Engineer: The target is a phosphoribosyl transferase domain protein from Prevotellaceae: MNMKKINFYEYLPQRYAATSEQVVKVRNLIYNFKSGRKEAANFAADLIVRLMWNWYGHKCNEYTIVCVPASSNAEYRHRFSYFSHVVACRCQQVNAMQHIKILGKREALHRTANHVVQDNGTYRIELDKEFFAGRKVIIFDDLVTTGTTAEHFAALLQEAGAEVKGALFIAKSVKGISKKTYWGRFAENTTKHIMQFNHR

The starting minibinder is: MSEIEKLLLDDLAEFIKKQKKEDKSSVSLEDIQKFITFWFIEKGDPSEQASVFGKPLGEVSEEELKEFISSSDKVQKSLEDR

Computed backbone of the complex, before any changes:
Amino acid sequence: MNMKKINFYEYLPQRYAATSEQVVKVRNLIYNFKSGRKEAANFAADLIVRLMWNWYGHKCNEYTIVCVPASSNAEYRHRFSYFSHVVACRCQQVNAMQHIKILGKREALHRTANHVVQDNGTYRIELDKEFFAGRKVIIFDDLVTTGTTAEHFAALLQEAGAEVKGALFIAKSVKGISKKTYWGRFAENTTKHIMQFNHR
Amino acid sequence: MSEIEKLLLDDLAEFIKKQKKEDKSSVSLEDIQKFITFWFIEKGDPSEQASVFGKPLGEVSEEELKEFISSSDKVQKSLEDR
């Protein structure tokens, strides 16, 4: 698929030795985001808002950020609800979370009159076609590896009538940290602002 | 050419030279798109994109980006086959 994909950081999985303080900070950011910590969600939202402003300026409100479904509805809401709310508020967008429902486990894919449904086994993603039809969307997930999950979700959104313009990720999972790219400078300059989350 | 465009193209050419020196692999269009995106994020003003591209960066097509790259002799010298 030919959509734009941007990751702000590289994520080095825990099985590899941490090579720098930046690696540890990115690992902590991802861990805390997945755990639903508001401080991590606020940091990630700031990255997304900055990129949306960079890409579209005052046209940000014409787009909708849509988080990639998790393995269950409970995990999806826990991980993404606060983040999605903050981004929608700051970009003056409509929050898409209430228009996406996740049921059980995967079952075979099929369609209904008002929803595009991925149905693989007991797992089902339901998209509100009335909401998504004609809507310009940007996909968000916390981590990307191959991009296959995001591309699959983009296809579901397109079946619902959305226009998928790109995908944004906090980090890309890698086996080794990139050495000297321009966006490596971005990582160095911004990771020192990853705040220490209070654990009382 | 605008001052911002000149600075961007100079930095892009340097980025391409550095990547090829370290990696000996070609620099893809995706690599260049990411470079430009983050270059502007660090500059902080989307209005400067309009002075370079005539539109917001998020609305620049792949074909328009290829044309932008091809317009610079310095960038072309940095690339192997373009």
């Amino acid at each position: 698929m030919n959509m734009k994909k941007i990751n702000f950081y590289e994520y080095l999985p825990q099985r590899y030795a941490a090579t720098s303080e930046q690696v540890v900070k990115v690992r902590n950011l991802i861990y805390n985001f997945k755990s639903g910590r508001k401080e991590a969600a606020n940091f990630a939202a700031d990255l997304i808002v900055r990129l949306m402003w960079n890409w579209y300026g005052h046209k940000c409100n014409e787009y909708t950020i849509v988080c990639v479904p998790a393995s269950s509805n409970a995990e999806y809401r826990h991980r993404f609800s606060y983040f999605s709310h903050v981004v929608a508020c700051r970009c003056q967008q409509v929050n898409a979370m209430q228009h996406i429902k996740i049921l059980g486990k995967r079952e075979a894919l099929h369609r209904t009159a008002n929803h595009v449904v991925q149905d693989n086994g007991t797992y089902r993603i339901e998209l509100d076609k009335e909401f998504f039809a004609g809507r310009k969307v940007i996909i968000f997930d916390d981590l990307v590896t191959t991009g296959t999950t995001a591309e699959h979700f983009a296809a579901l959104l397109q079946e619902a009538g959305a226009e998928v313009k790109g995908a944004l990720f906090i980090a890309k999972s890698v086996k080794g940290i990139s050495k000297k790219t321009y966006w490596g400078r971005f990582a160095e300059n911004t990771t020192k602002h990853i705040m220490q989350f209070n654990h009382r | 050419m605008s001052e911002i465009e000149k600075l961007l193209l100079d930095d892009l050419a340097e980025f391409i030279k550095k990547q090829k020196k370290e990696d000996k692999s070609s620099v893809s269009l995706e690599d260049i798109q990411k470079f430009i995106t983050f270059w502007f994020i660090e500059k902080g003003d989307p209005s400067e994109q309009a002075s370079v591209f005539g539109k917001p960066l998020g609305e620049v097509s792949e074909e328009e980006l290829k044309e932008f790259i091809s317009s610079s002799d310095k960038v072309q010298k940095s690339l192997e086959d373009r």

Where do they meet?

Analyst: The site is mostly helical, spanning target Leu47 to Tyr56 and Thr181 to Thr190, with Ile6, Asn7, Phe8 and nearby loops alongside. The binder presents its second helix, its third helix and the following loop. Every structure and binding change here comes from computation rather than measurement.

Engineer: The first trial pairs p.Gly58Pro with p.Glu59Arg in that loop. Gly58's backbone hydrogen-bonds to target Lys4 and Trp55, while Glu59 lies against target Tyr56 and forms a salt bridge with target Lys59. What happens?

Analyst: Predicted binding is greatly reduced, and no reliable pose emerges. Proline lacks a backbone NH, and arginine puts positive charge beside a lysine, so either could be responsible.

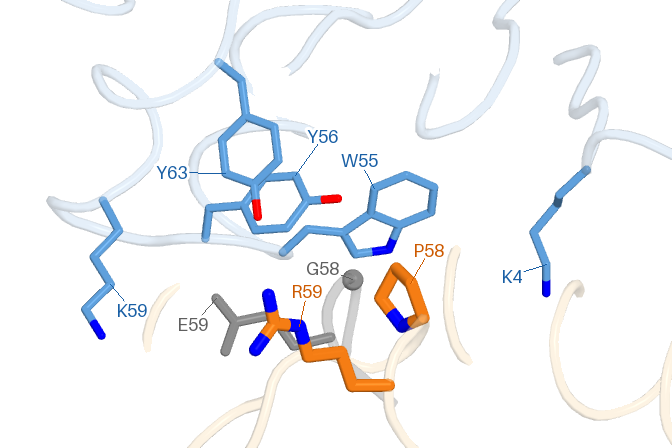
Binder p.Gly58Pro and p.Glu59Arg near target Lys4, Trp55, Tyr56 and Lys59, with old side chains gray, new ones orange and target residues blue. Each close-up shows one of several predicted models, with close polar atoms joined by dashes; the description keeps to bonds found in a majority of the models.

Engineer: What about p.Pro56Phe? That loop proline rests on target Tyr56.

Analyst: It underperforms in silico. The phenylalanine only grazes target Lys4 and Trp55, and despite some new contacts elsewhere, hydrogen bonds to target Asn7 and Asn54 disappear. Proline's rigidity may help shape the loop.

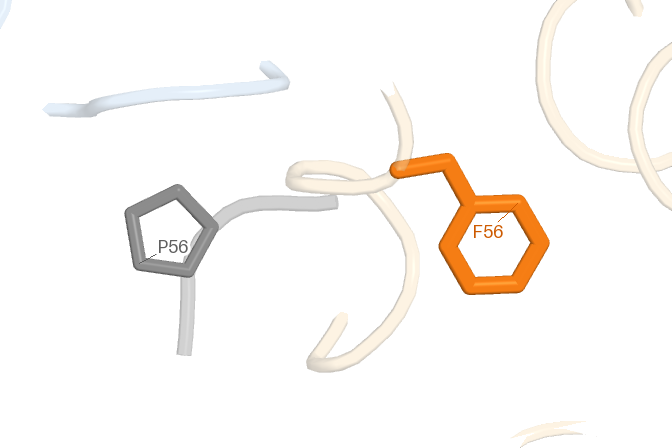
Binder p.Pro56Phe, with the old binder laid onto the new pose and no target residue near enough to draw.

Engineer: Next come p.Ile41Thr and p.Leu57Phe. Ile41, in the second helix, contacts target Leu51, Asn54 and Phe186. Leu57, in the loop, lies against target Trp55 and shares a backbone hydrogen bond with it.

Analyst: The pair is predicted to bind worse. Thr41 keeps only target Phe186, and Phe57 just brushes target Lys4 and Trp55. Threonine may be too polar for that patch, or the ring too bulky for the loop.

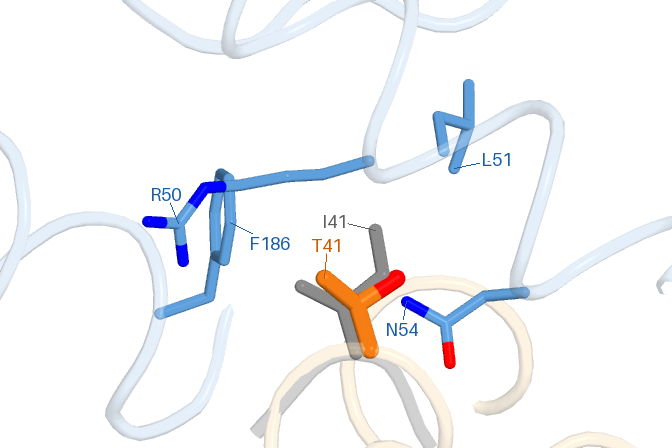
Binder p.Ile41Thr beside target Arg50, Leu51, Asn54 and Phe186.

Engineer: And p.Glu42Trp? This second-helix glutamate forms a salt bridge with target Arg185, leans on Tyr182, and hydrogen-bonds to that tyrosine and the Phe186 backbone.

Analyst: Predicted affinity decreases. Tryptophan makes only faint contact with target Phe186 and Asn189, and the salt bridge is gone. A neutral ring probably cannot replace a carboxylate facing an arginine.

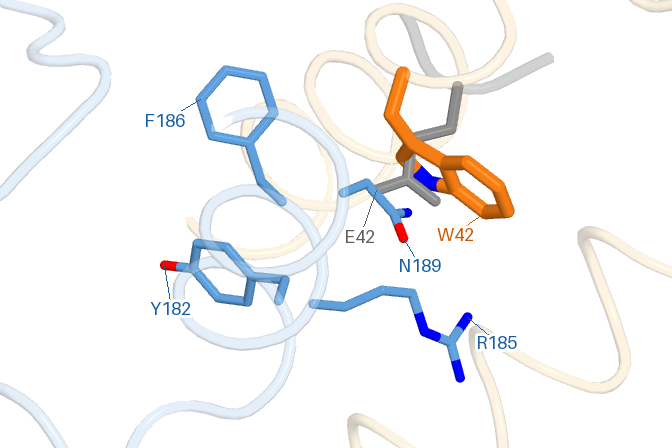
Binder p.Glu42Trp with target Tyr182, Arg185, Phe186 and Asn189.

Engineer: Phe40, in the same helix, only skims target Asn54. How does p.Phe40Asn fare?

Analyst: It brings a large predicted loss, with no trustworthy pose. So little target contact doesn't explain that. The ring may support the binder's own fold.

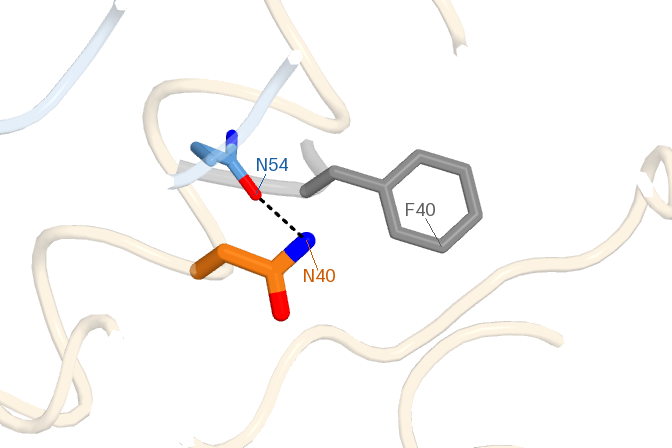
Binder p.Phe40Asn near target Asn54.

Engineer: Now p.Phe38Lys with p.Gly58Asp. Phe38, also in the second helix, nestles among target Ile6, Phe8, Tyr182, Trp183 and Phe186. Gly58 has its backbone bonds to target Lys4 and Trp55.

Analyst: This variant underperforms badly in silico, and its placement is uncertain. Burying a charge in an aromatic pocket is likely costly, though the aspartate could also disturb the loop.

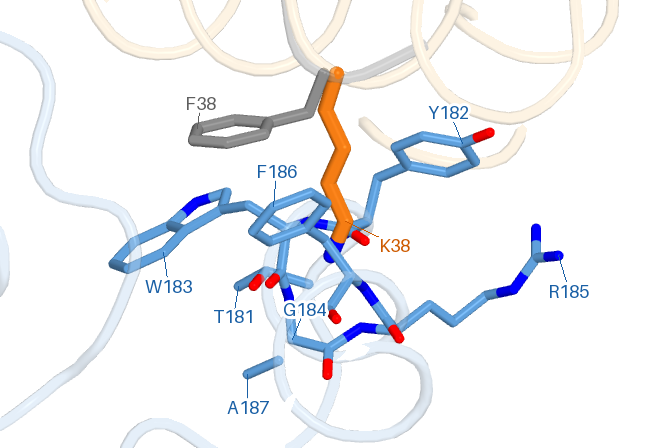
Binder p.Phe38Lys near target Tyr182, Trp183 and Phe186, with the variant laid onto the earlier design's pose.

Engineer: Another trial puts p.Phe38Trp in that pocket, along with p.Glu22Asp in the first helix, where Glu22 has no stable target contact.

Analyst: Predicted affinity decreases sharply, and no pose is dependable. Tryptophan may be too large for the pocket, but aspartate is a poorer helix former than glutamate and may contribute.

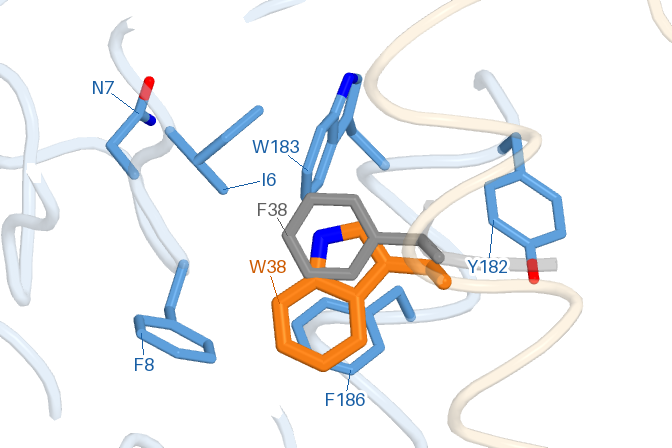
Binder p.Phe38Trp among target Ile6, Phe8, Tyr182, Trp183 and Phe186.

Engineer: What does p.Gly58Val do alone, where glycine's backbone bonds to target Lys4 and Trp55?

Analyst: Predicted binding is reduced. Valine touches target Trp55, but glycine's hydrogen bonds vanish, as does the one from binder Leu57. A branched side chain probably hinders the close backbone approach that glycine allows.

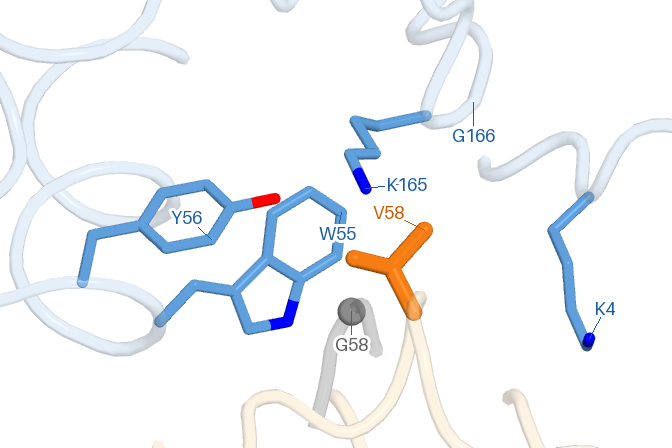
Binder p.Gly58Val near target Lys4, Trp55 and Tyr56, with the old binder laid onto the new pose.

Engineer: Consider p.Phe38Leu with p.Pro46Ala. Phe38 fills the aromatic pocket, and Pro46, in the third helix, sits against target Trp53 and Gly57.

Analyst: They are predicted to bind much worse, with no convincing pose. Both side chains shrink, so packing could suffer at either place.

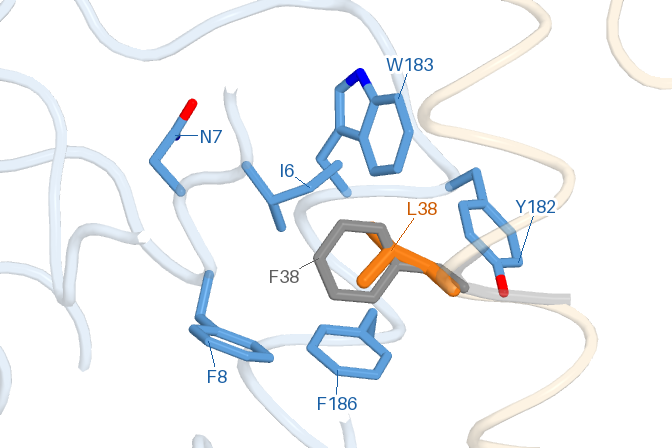
Binder p.Phe38Leu with target Ile6, Phe8, Tyr182, Trp183 and Phe186.

Engineer: How about p.Lys34Ser and p.Leu57Val? Lys34, in the second helix, hydrogen-bonds to target Asn7, and Leu57 meets target Trp55 through both packing and a backbone bond.

Analyst: The result is a predicted loss. Ser34 drops the Asn7 bond and hardly reaches target Ile6 and Trp183. Val57 still touches Trp55 but lacks the backbone bond. Shorter reach at either position could account for it.

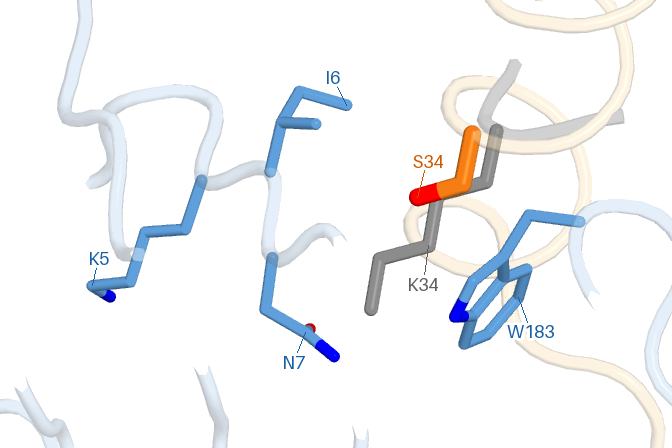
Binder p.Lys34Ser near target Lys5, Ile6, Asn7 and Trp183.

Engineer: Then there is p.Ile41Glu, at the isoleucine contacting target Leu51, Asn54 and Phe186.

Analyst: Predicted binding falls steeply, leaving no credible pose. A carboxylate pressed against leucine and phenylalanine would probably shed water without adequate compensation.

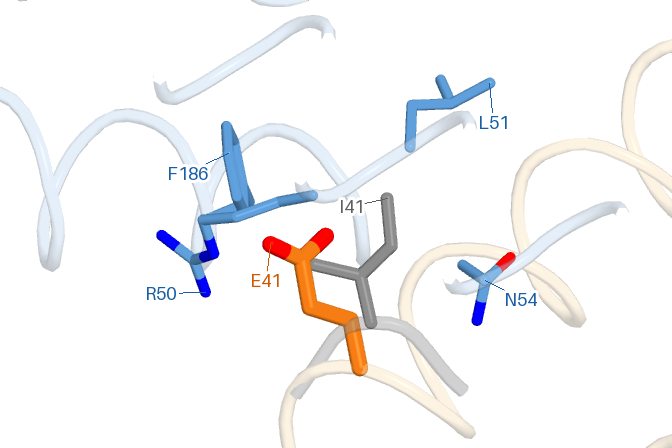
Binder p.Ile41Glu near target Arg50, Leu51, Asn54 and Phe186, with the variant laid onto the earlier design's pose.

Engineer: What of p.Thr37Trp with p.Gly58Ile? Thr37, in the second helix, rests against target Trp55, one of Gly58's hydrogen-bond partners.

Analyst: The combination underperforms heavily in silico and has no well-defined pose. Both mutations add bulk around that tryptophan, so crowding is plausible, though their effects can't be separated.

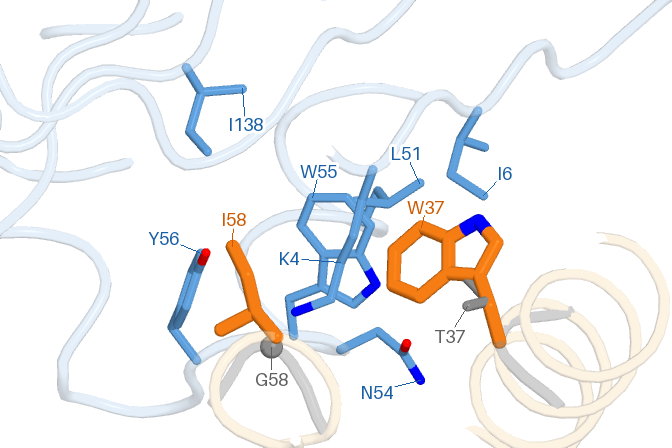
Binder p.Thr37Trp and p.Gly58Ile around target Lys4, Asn54, Trp55 and Tyr56, with the variant laid onto the earlier design's pose.

Engineer: And p.Phe40Pro, at the residue that lightly touches target Asn54?

Analyst: Predicted affinity decreases greatly, and the pose is unresolved. Proline can break a helix, but asparagine also gives a large predicted loss here, so removing the ring may matter in itself.

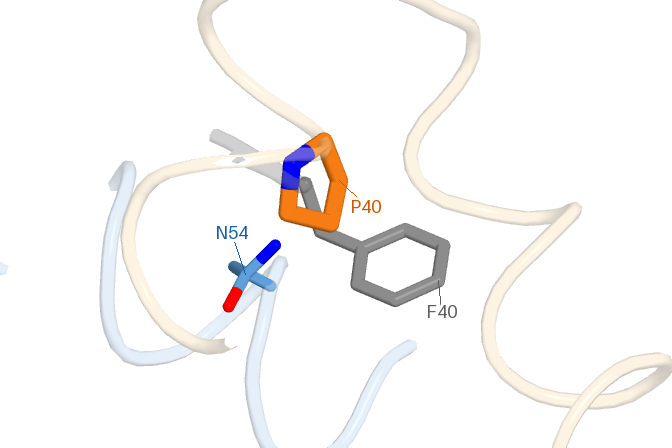
Binder p.Phe40Pro near target Asn54, with the variant laid onto the earlier design's pose.

Engineer: Next is p.Ile41Val, again where isoleucine meets target Leu51, Asn54 and Phe186.

Analyst: It outperforms the starting design in silico and becomes the parent sequence. Val41 keeps target Leu51 and Phe186, and adds Arg50 through packing and a hydrogen bond from its own backbone. Binder Glu42 gains target Asn189, although hydrogen bonds to target Asn7, Asn54 and Trp55 are lost. A smaller side chain that stays nonpolar, unlike threonine or glutamate, may let the helix settle closer.

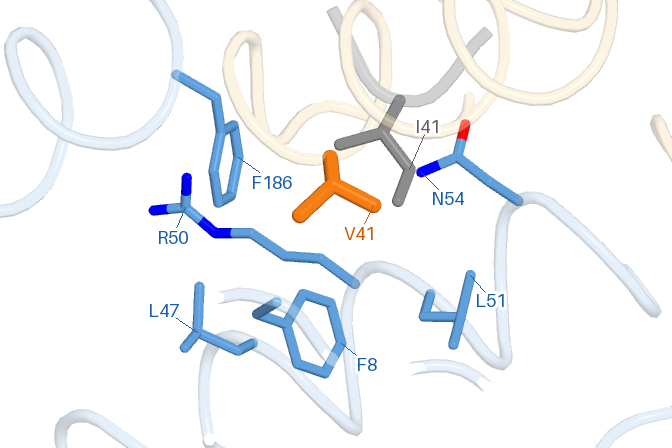
Binder p.Ile41Val among target Phe8, Leu47, Arg50, Leu51, Asn54 and Phe186.

Engineer: On that parent sequence, what does p.Phe38Ile do? Phe38 still contacts target Ile6, Phe8, Tyr182, Trp183 and Phe186.

Analyst: Predicted binding is reduced. Isoleucine stays in the pocket but misses target Phe8. Binder Gln19 also loses target Lys180 and Thr181, and binder Asp31 loses its salt bridge with Lys180. The flat ring seems to fill this space better.

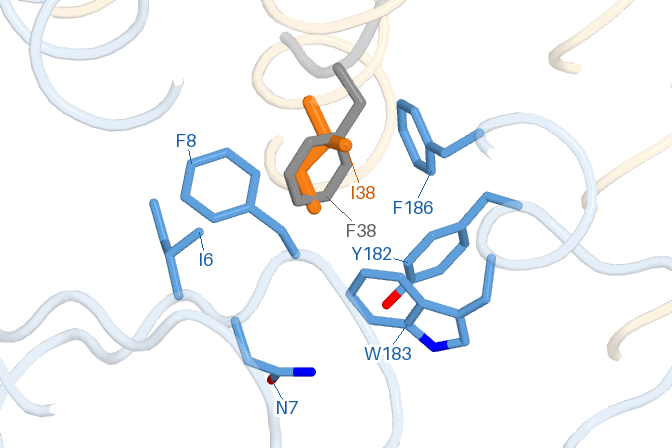
Binder p.Phe38Ile among target Ile6, Phe8, Tyr182, Trp183 and Phe186.

Engineer: Now p.Phe38Leu with p.Pro56Asp. Phe38 has those same pocket contacts, and Pro56 now lies against target Tyr56 and Gly57.

Analyst: This is predicted to bind worse than the parent sequence. Leu38 misses target Ile6, and Asp56 keeps Tyr56 but not Gly57. An underfilled pocket, a looser loop or both could be the cause.

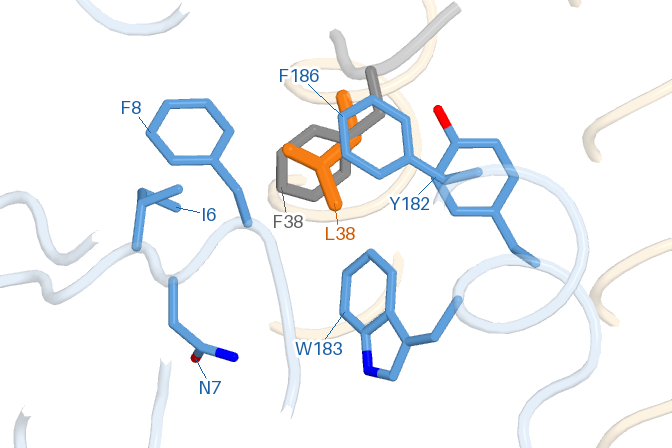
Binder p.Phe38Leu beside target Ile6, Phe8, Tyr182, Trp183 and Phe186.

Engineer: What about p.Glu22Ala with p.Gln49Val? In the parent sequence, Glu22 only grazes target Lys179 and Thr181, and Gln49, in the third helix, has slight contact with target Asn54.

Analyst: They give a large predicted gain, and both are carried forward. Val49 packs against target Asn54, while Ala22 remains peripheral. Binder Gln19 gains a hydrogen bond to the target Lys179 backbone, and binder Asp31 and Phe35 add packing against target Tyr182 and Arg185, respectively. Valine may fit more snugly and alanine may steady the first helix, but neither is tested alone.

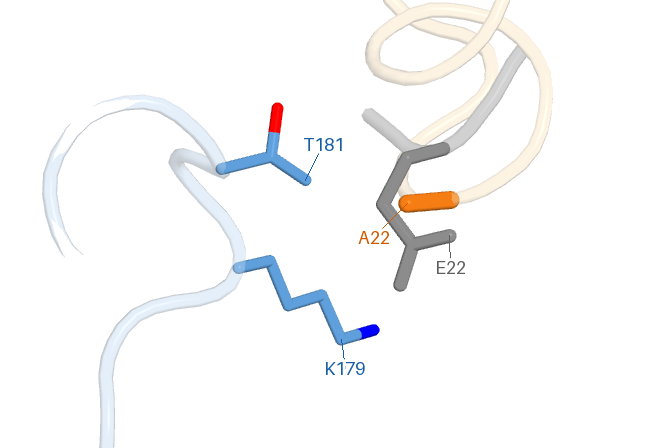
Binder p.Glu22Ala near target Lys179 and Thr181.

Engineer: Which design is best overall?

Analyst: The one carrying p.Glu22Ala, p.Ile41Val and p.Gln49Val. It is predicted to bind far better than the start, with a confidently modelled interface. Its sequence is: MSEIEKLLLDDLAEFIKKQKKADKSSVSLEDIQKFITFWFVEKGDPSEVASVFGKPLGEVSEEELKEFISSSDKVQKSLEDR

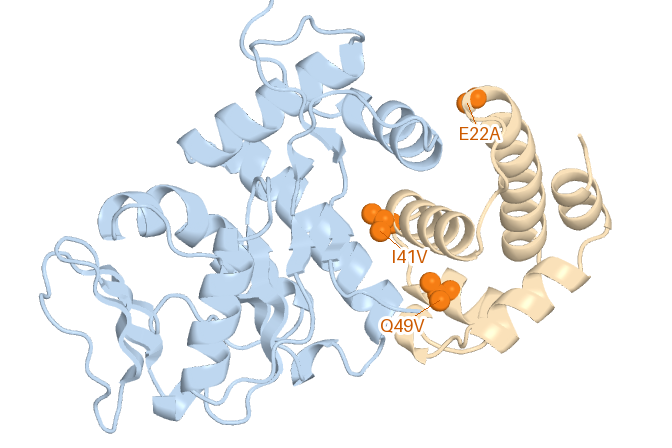
The whole final complex, with the target pale blue, the binder pale orange and side chains that differ from the start as orange spheres.

Engineer: So what does this target want from a binder?

Analyst: The predictions favor phenylalanine at binder position 38, filling the pocket of target Ile6, Phe8, Tyr182, Trp183 and Phe186. They favor a compact nonpolar valine at 41 against target Leu51 and Phe186, and glutamate at 42 facing target Arg185. Valine at 49, against target Asn54, and alanine at 22 are favored as a pair. Around that core, the final model has binder Asp11 and Asp31 pairing with target Arg185 and Lys180, and binder Gln19 bonding to target Lys179 and Thr181.

The predictions also favor keeping binder Phe40, perhaps for the fold, and the loop of Pro56, Leu57 and Gly58, whose backbone pairs with target Asn54 and Trp55. They argue against charged or polar side chains in the hydrophobic patches, a larger or smaller residue at 38, proline at 40, and added bulk at 58, though several of these lessons rest on paired mutations.